# Reading an antibody interface with a DUF2384 protein, swap by swap

The target, from a Sphingomonas DUF2384 domain-containing protein: MAPATGKPMAGKRFSRFKPAMPREEAARQGVIAGAAWSVFQDRDAVMAFLNTHRDDLGGRPLDIAIASDDGLRTVRDVLATLPV

The starting antibody Fv: VH: EVQLQESGPSLVKPSQTLSLTCSVTGDSITSDSWSWIRKFPGNKLEYMGYINRNGGATYHPSLKSRISITRDTSKNQYYLQLNSVTTEDTATYYCARGSGDYWGQGTSVTVSS VL: DIVLTQSPATLSVTPGDSVSLSCRASQSIGKIIHWYQQKSHESPRLLIKYDSTRVSGIPSRFSGSGSGTDFTLSINSVETEDFGMYFCQQDWSLPVTFGGGTKLEIK

Backbone model:
């Protein structure tokens, strides 16, 4: 059995024991990272947004956005409402 | 299996409101986003808008002043209202799950005097 | 609005031919492009999402590729049931938009 290579998602996450991210999830991660960047223009602000639990989403924005097409749309809509 | 079915009038007079219903079976409308798309004569598709799992709606900017997408979770239905229609609104109207993997059969709507 | 330009408008082929359908975006859309087939008197059918991910049940002769602004749907060895309209769609930026379509027809 080949070991999991722990391929990082875009951003800071990696692990030797995690499987490669599915193609759809990787694409959604790219979209949401780009959308957050266009709002915040600041790496630390982007990471804080994506990784901080929000009650209106029921989880971390990153996790919600990558989990489904609907999740991506919901998080993107939240970004559109943020003061900047 | 997820199924969507559009219902509503096939003929609407100019200046009136077009109202369509999408009935969904095999999935809960609160677990995904749900869209309205129309196809004009000449095969041009327009994504009119969607309602997300939280009930928030997002609309195409050109329609924003006259469109409303709402839902009734107890009936597992969502709705399109398009106010002040003109002959330019003549199209086949589709409801679809937001990811685009399930579509209704479409309903032809003609706007004519 | 992001404009998606599909070319050619019409593609006439014989069953067994391999074809490529183009979709060009007016600005970068990453890989957030989806491909639909619509046959006469049917609803659109999702073939490919996120540039290259084939939807469950779609034959392997369909494939997608591209990045940025230039995207391609390829059909390897066209079958008679493949004739119809093909649309690309982007969901990178609101509003969601479709291309003008390519008609695949029998020569």
């Amino acid at each position: 059995m080949a070991p999991a290579t722990g391929k990082p998602m875009a951003g800071k996450r990696f692990s030797r024991f995690k499987p490669a991210m599915p193609r759809e999830e990787a694409a959604r991660q790219g979209v949401i990272a780009g959308a957050a960047w266009s709002v915040f223009q600041d790496r630390d602000a982007v990471m804080a947004f994506l990784n901080t639990h929000r009650d209106d989403l029921g989880g971390r924005p990153l996790d919600i956005a990558i989990a489904s097409d609907d999740g991506l749309r919901t998080v993107r809509d939240v970004l559109a409402t943020l003061p900047v | 299996e997820v199924q969507l079915q559009e219902s509503g009038p096939s003929l609407v007079k100019p200046s009136q409101t077009l109202s369509l219903t999408c009935s969904v079976t095999g999935d809960s409308i609160t677990s995904d986003s749900w869209s309205w798309i129309r196809k004009f004569p000449g095969n041009k598709l327009e994504y009119m808008g969607y309602i997300n799992r939280n009930g928030g709606a997002t609309y195409h900017p050109s329609l924003k002043s006259r469109i409303s997408i709402t839902r009734d979770t107890s009936k597992n239905q969502y709705y399109l209202q398009l106010n002040s229609v003109t002959t330019e609104d003549t199209a086949t109207y589709y409801c679809a799950r937001g990811s685009g993997d399930y579509w209704g059969q479409g309903t032809s709507v003609t706007v004519s005097s | 609005d992001i404009v998606l330009t599909q070319s050619p408008a019409t593609l006439s082929v014989t069953p067994g031919d391999s074809v490529s359908l183009s979709c060009r975006a007016s600005q970068s859309i990453g890989k957030i492009i989806h491909w639909y087939q619509q046959k006469s008197h049917e609803s659109p059918r999702l073939l490919i999402k996120y540039d290259s991910t084939r939807v469950s049940g779609i034959p392997s002769r369909f494939s997608g590729s591209g990045s940025g602004t230039d995207f391609t749907l390829s059909i390897n060895s066209v079958e008679t049931e493949d004739f119809g309209m093909y649309f690309c769609q982007q969901d990178w930026s609101l509003p969601v938009t479709f291309g003008g379509g390519t008609k695949l027809e029998i020569k």

The site is helical and covers two stretches of the target. One holds Arg23, Glu24, Ala27, Arg28 and Val31, faced by the antibody's light chain (LC). The other is highly charged, with Asp69, Asp70, Arg73, Arg76 and Asp77, and meets both the LC and the heavy chain (HC).

Antibody residues carry HC or LC and are numbered sequentially along each chain; other residues are the target's. Each mutant is compared with the baseline, the best design so far. All structures and outcomes here are computed, so real binding may differ.

## LC Thr53Val

How does LC Thr53Val affect predicted binding?

Favourably, and it becomes the baseline. In CDR-L2, threonine rests against Glu24, while valine reaches Arg23 too. Trading a hydroxyl for a methyl probably suits the carbon stems of these charged side chains. LC Trp92 also gains a backbone hydrogen bond to Arg76.

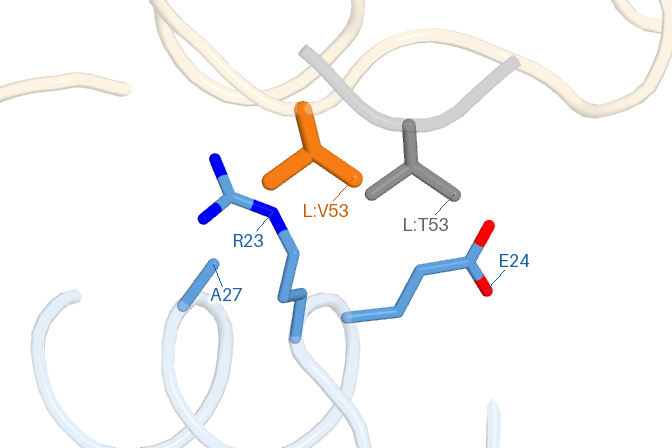
LC Thr53Val near Arg23, Glu24 and Ala27, with the old side chain gray, the new one orange and target residues blue. Throughout, dashed lines are the polar contacts of just the one model drawn; the text follows the consensus of the predictions, so the two can differ.

## LC Tyr50Ile + Trp92Phe

Is LC Tyr50Ile + Trp92Phe a predicted improvement or regression?

A large regression, with no reliable placement on the target. LC Tyr50 lies against Ala27, Arg28 and Leu72 and hydrogen-bonds to Asp69, which isoleucine's side chain cannot do. LC Trp92 covers Gly34 and Ala35, where phenylalanine offers less surface. Either swap could be responsible.

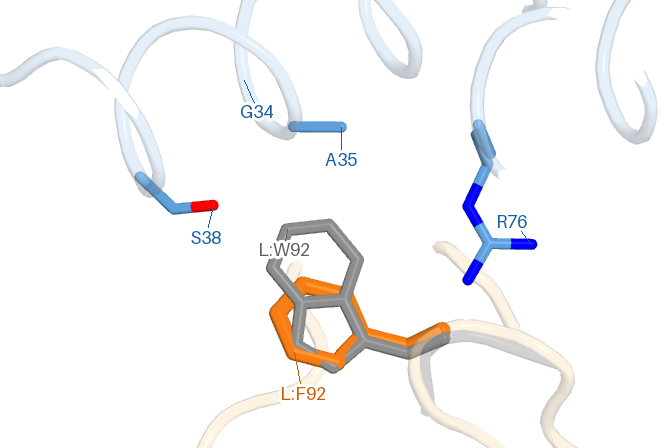
LC Trp92Phe, overlaid on the baseline pose, near Gly34, Ala35, Ser38 and Arg76.

## HC Asp32His + LC Val53Trp

What does HC Asp32His + LC Val53Trp do to modelled binding?

It impairs it severely, leaving the pose uncertain. Histidine removes a like-charge pairing with Asp70, while tryptophan puts a bulky ring where valine fits against Arg23 and Glu24. Crowding is plausible, but the two effects cannot be separated.

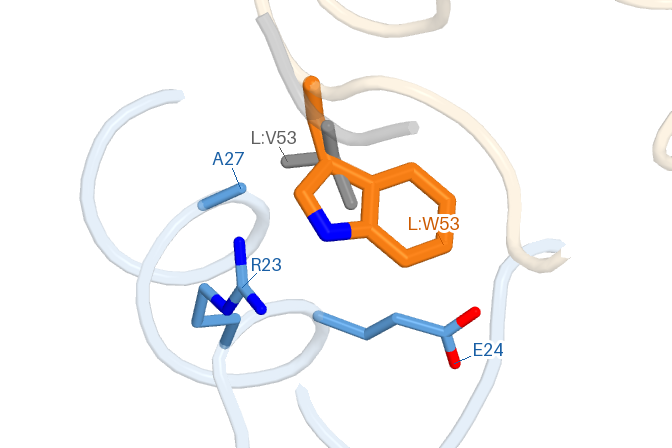
LC Val53Trp beside Arg23, Glu24 and Ala27.

## HC Asp32Ser + LC Tyr50Trp

Would HC Asp32Ser + LC Tyr50Trp impair predicted recognition?

Yes, greatly, and no dependable pose emerges. Serine removes the charge beside Asp70. Tryptophan keeps LC position 50 aromatic but lacks the hydroxyl suited to Asp69, and may fit poorly against Ala27 and Arg28. Neither swap can be blamed alone.

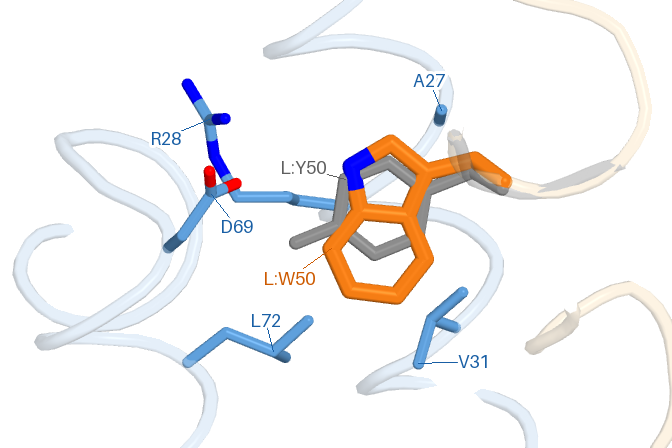
LC Tyr50Trp, overlaid on the baseline pose, among Ala27, Arg28, Val31, Asp69 and Leu72.

## HC Ser99His

What is the expected outcome of HC Ser99His?

Probably diminished binding. This CDR-H3 serine sits against Asp69, and with histidine the complex becomes uncertain. There may be too little room for a ring.

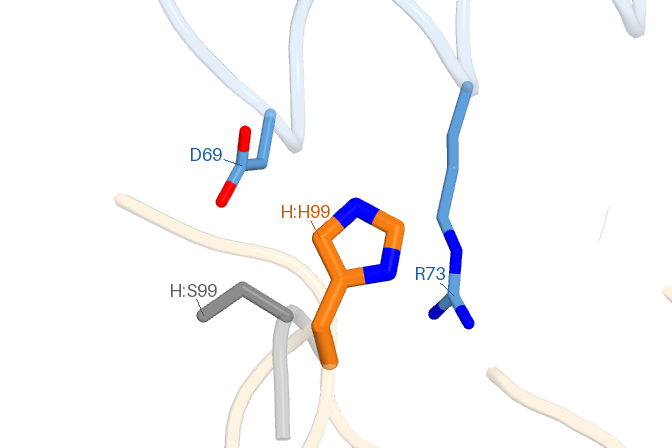
HC Ser99His near Asp69 and Arg73.

## HC Asp32Arg

How does HC Asp32Arg affect predicted binding?

Unfavourably. The CDR-H1 aspartate touches Asp70 despite their shared charge, so a positive residue looks attractive. Yet the mutant has no trustworthy pose, and the contacts leave the loss unexplained.

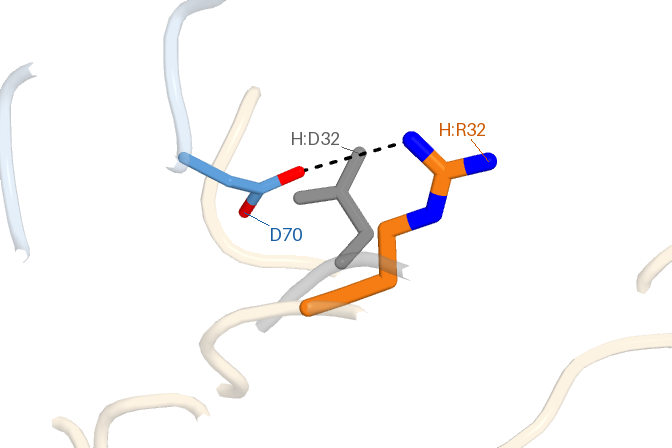
HC Asp32Arg beside Asp70.

## LC Ile32Trp

Does LC Ile32Trp improve on the baseline or fall behind it?

It falls behind in predicted binding, and its placement is doubtful. The CDR-L1 isoleucine makes a hydrophobic contact with Val31. Tryptophan is also hydrophobic, so size is the likelier problem.

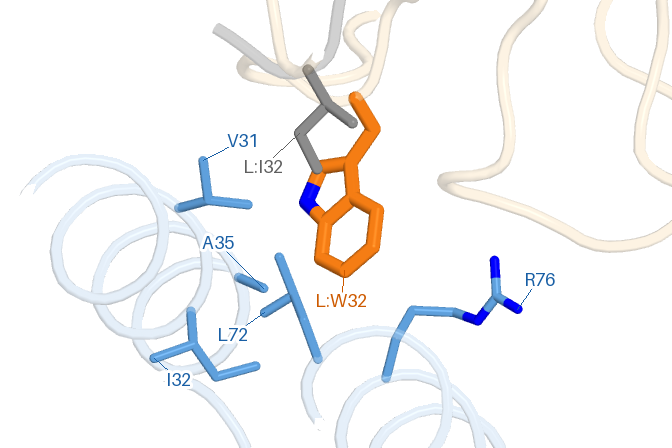
LC Ile32Trp near target Val31, Ile32, Ala35, Leu72 and Arg76.

## HC Ser33Asn

What does HC Ser33Asn do to modelled binding?

It impairs it sharply, and the antibody finds no convincing position. HC Ser33 forms a backbone hydrogen bond with Asp70. That requires a close approach, which the larger asparagine may obstruct.

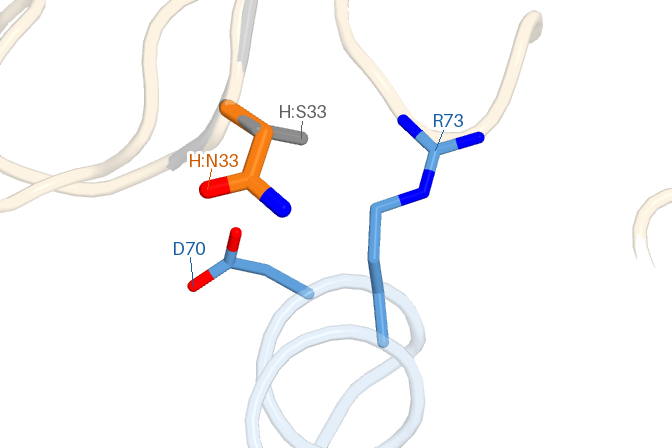
HC Ser33Asn, overlaid on the baseline pose, near Asp70 and Arg73.

## HC Arg53Ser

Would HC Arg53Ser impair recognition of the target?

No, predicted recognition stays about steady, and the baseline is kept. The CDR-H2 salt bridge to Asp70 gives way to hydrogen bonds with the same residue. HC Tyr50 gains a hydrogen bond to Arg76 and HC Thr58 one to Asp77, while LC Val53 loses Glu24 and LC Trp92 loses its bond to Arg76. These changes appear to cancel.

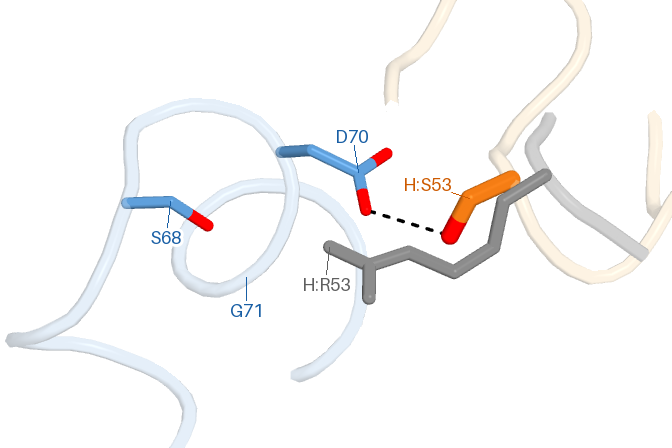
HC Arg53Ser near Ser68, Asp70 and Gly71.

## HC Tyr50Val

What should be expected of HC Tyr50Val?

Probably much weaker binding, with no clear pose. This CDR-H2 tyrosine lays its ring against Arg73 and hydrogen-bonds to Asp77. Valine has neither ring nor hydroxyl, which likely explains the loss.

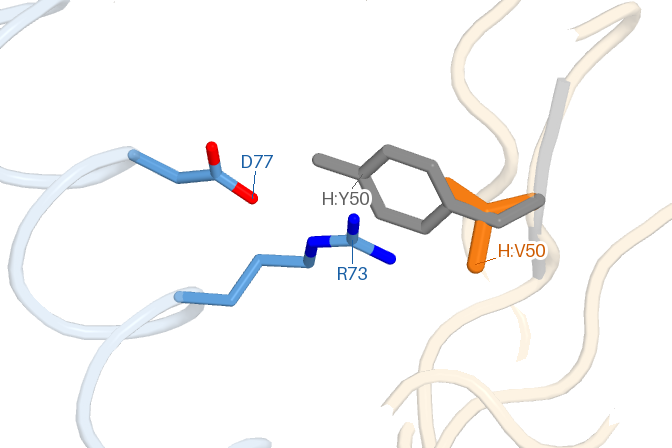
HC Tyr50Val, overlaid on the baseline pose, near Arg73 and Asp77.

## LC Leu94Arg

How does LC Leu94Arg affect predicted binding?

Favourably, and it joins the baseline. The CDR-L3 leucine has no consistent target contact, whereas arginine reaches Asp77 and forms a salt bridge. That apparently outweighs bringing a positive charge near Arg73 and Arg76.

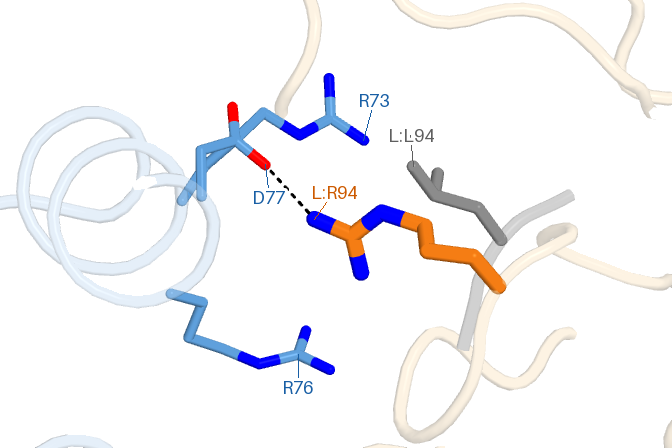
LC Leu94Arg among Arg73, Arg76 and Asp77.

## HC Asp32Arg with LC Arg94 present

On this baseline, is HC Asp32Arg a predicted improvement or regression?

A regression. Arginine does replace the like-charge pairing with a salt bridge to Asp70. However, HC Arg53 loses its own bridge to Asp70, and LC Ser52 loses a backbone hydrogen bond to Arg23. The new bridge seems merely to displace an existing one.

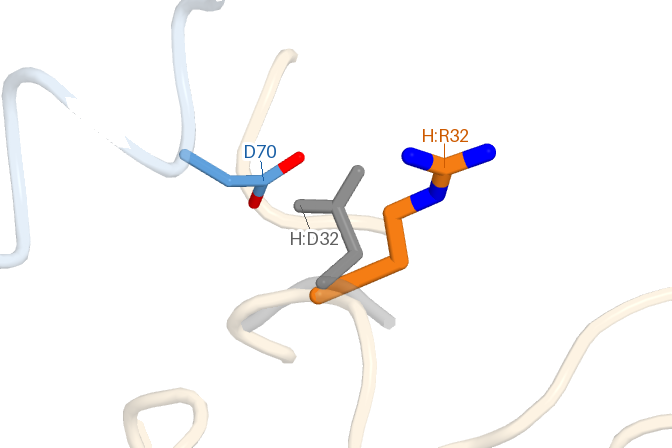
HC Asp32Arg next to Asp70.

## LC Val53Pro

What does LC Val53Pro do to modelled binding?

It impairs it. Proline keeps valine's contact with Arg23 but loses Glu24, and neighbouring LC Ser52 loses its backbone hydrogen bond to Arg23. Proline's constrained backbone may reshape the loop.

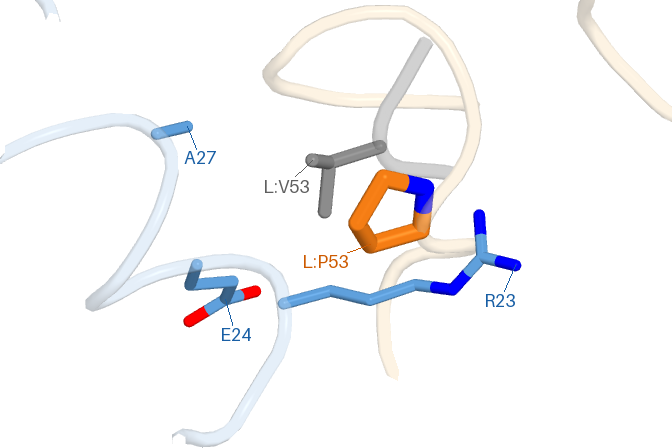
LC Val53Pro beside Arg23, Glu24 and Ala27.

## HC Asp32Glu

Would HC Asp32Glu impair predicted recognition?

No, it stays about level, so the baseline stands. Glutamate no longer rests against Asp70, but its negative charge remains close. An acid is evidently tolerated here despite the apparent mismatch.

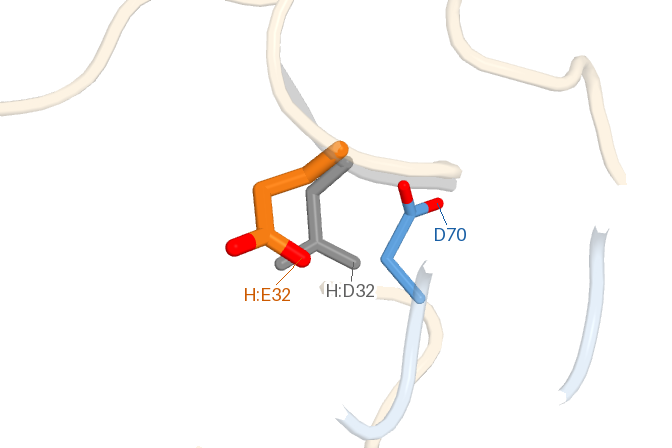
HC Asp32Glu near Asp70.

## LC Lys31Phe + Ser52Asn

What is the expected outcome of LC Lys31Phe + Ser52Asn?

Probably improved binding, and both swaps are carried forward. The CDR-L1 lysine has no lasting contact, while phenylalanine settles against Arg23 and Ala27. Asparagine keeps a hydrogen bond to Arg23 and adds packing, though serine's backbone bond is absent. LC Trp92 also picks up Val31. Fuller coverage of this helix may explain the gain, but neither swap is tested alone.

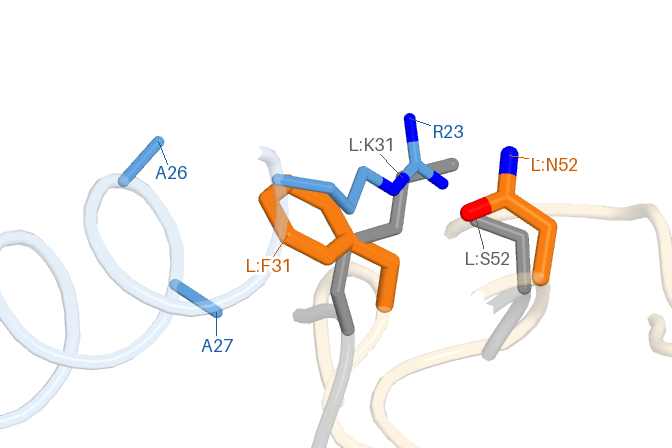
LC Lys31Phe + Ser52Asn near Arg23, Ala26 and Ala27, with the earlier antibody overlaid on the new pose.

## LC Gly30Tyr

How does LC Gly30Tyr affect predicted binding?

Very unfavourably. Neither residue makes a steady target contact, yet LC Tyr50 loses its packing against Arg28 and Asp69. The effect looks indirect: CDR-L1 may need glycine's backbone freedom.

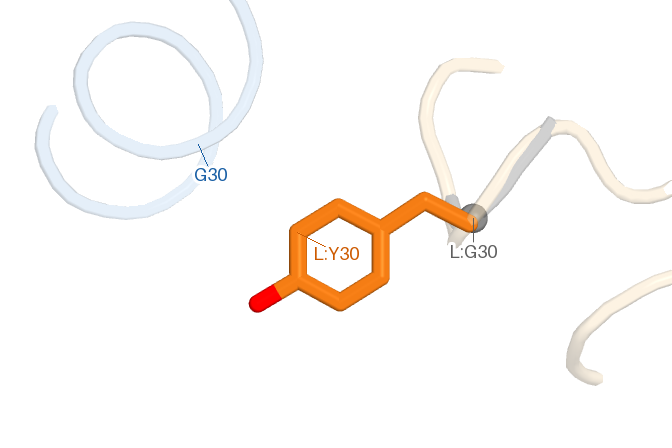
LC Gly30Tyr near the target's own Gly30.

## LC Ile29Val + Ile32Val + Val53Ile

Is LC Ile29Val + Ile32Val + Val53Ile a predicted improvement or regression?

An improvement, and it becomes the baseline. LC position 29 stays out of contact. LC Val32 only grazes Val31, where isoleucine met both Ala27 and Val31. LC Ile53 spans Arg23 and Glu24, where valine by now touches only Arg23. LC Phe31 and LC Tyr50 both gain Val31, though the tyrosine stops packing against Asp69. The smaller LC Val32 may make room for these rings, but credit belongs to the whole set.

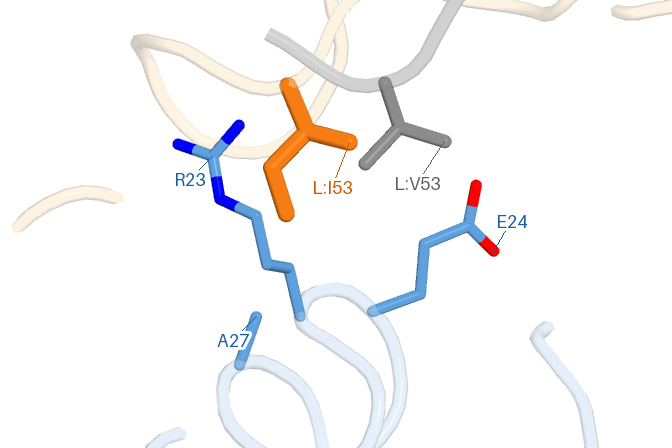
LC Val53Ile beside Arg23, Glu24 and Ala27.

## HC Ser31Val + HC Tyr50Trp + LC Lys49Gln

What does HC Ser31Val + HC Tyr50Trp + LC Lys49Gln do to modelled binding?

It impairs it badly, leaving no credible pose. HC Ser31 only brushes Asp70. Tryptophan removes the tyrosine hydroxyl suited to Asp77, and glutamine cannot form the framework lysine's salt bridges to Glu24 and Asp69. Those losses are plausible causes, though their shares are unknown.

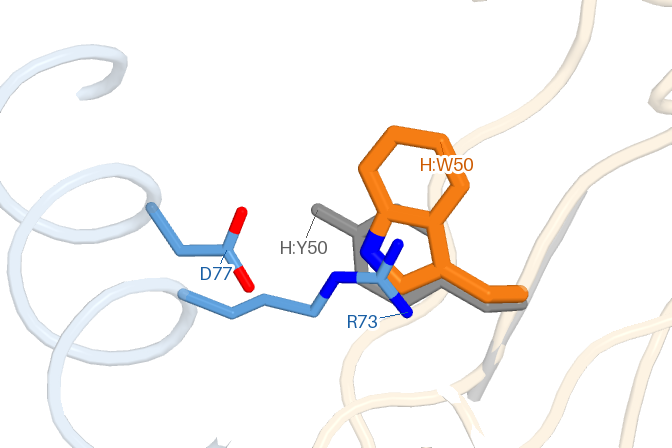
HC Tyr50Trp, overlaid on the baseline pose, near Arg73 and Asp77.

## What does this target want from a binder?

The best design keeps the original HC and carries LC Ile29Val + Lys31Phe + Ile32Val + Ser52Asn + Thr53Ile + Leu94Arg. It is predicted to bind far better than the start, with a confidently modelled interface.

Its sequence: VH: EVQLQESGPSLVKPSQTLSLTCSVTGDSITSDSWSWIRKFPGNKLEYMGYINRNGGATYHPSLKSRISITRDTSKNQYYLQLNSVTTEDTATYYCARGSGDYWGQGTSVTVSS VL: DIVLTQSPATLSVTPGDSVSLSCRASQSVGFVIHWYQQKSHESPRLLIKYDNIRVSGIPSRFSGSGSGTDFTLSINSVETEDFGMYFCQQDWSRPVTFGGGTKLEIK

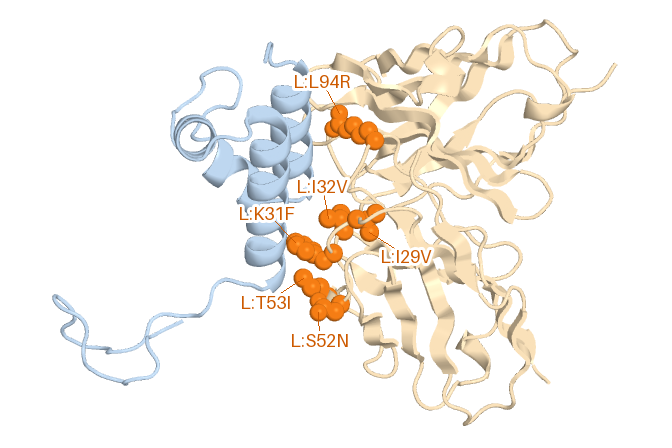
The final complex, with the target pale blue, the antibody pale orange and side chains that differ from the start as orange spheres.

Along the stretch from Arg23 to Ala35, the predictions favor hydrophobic coverage: a branched aliphatic residue at LC 53, a modest one at LC 32, and rings at LC Phe31, LC Tyr50 and LC Trp92. LC Asn52 hydrogen-bonds to Arg23. Support for several of these comes only from combined swaps.

At the charged stretch, they favor HC Tyr50 against Arg73 and Asp77, arginine at LC 94 for Asp77, and small serines at HC 33 and HC 99. Salt bridges from LC Lys49 to Glu24 and Asp69, and from LC Asp91 to Arg76, complete the modelled charge pairing. HC 53 accepts arginine or serine, and HC 32 either acid.

The predictions argue against added bulk at HC 33, HC 99, LC 30 and LC 32, proline at LC 53, losing HC Tyr50, and arginine at HC 32, however inviting Asp70 looks.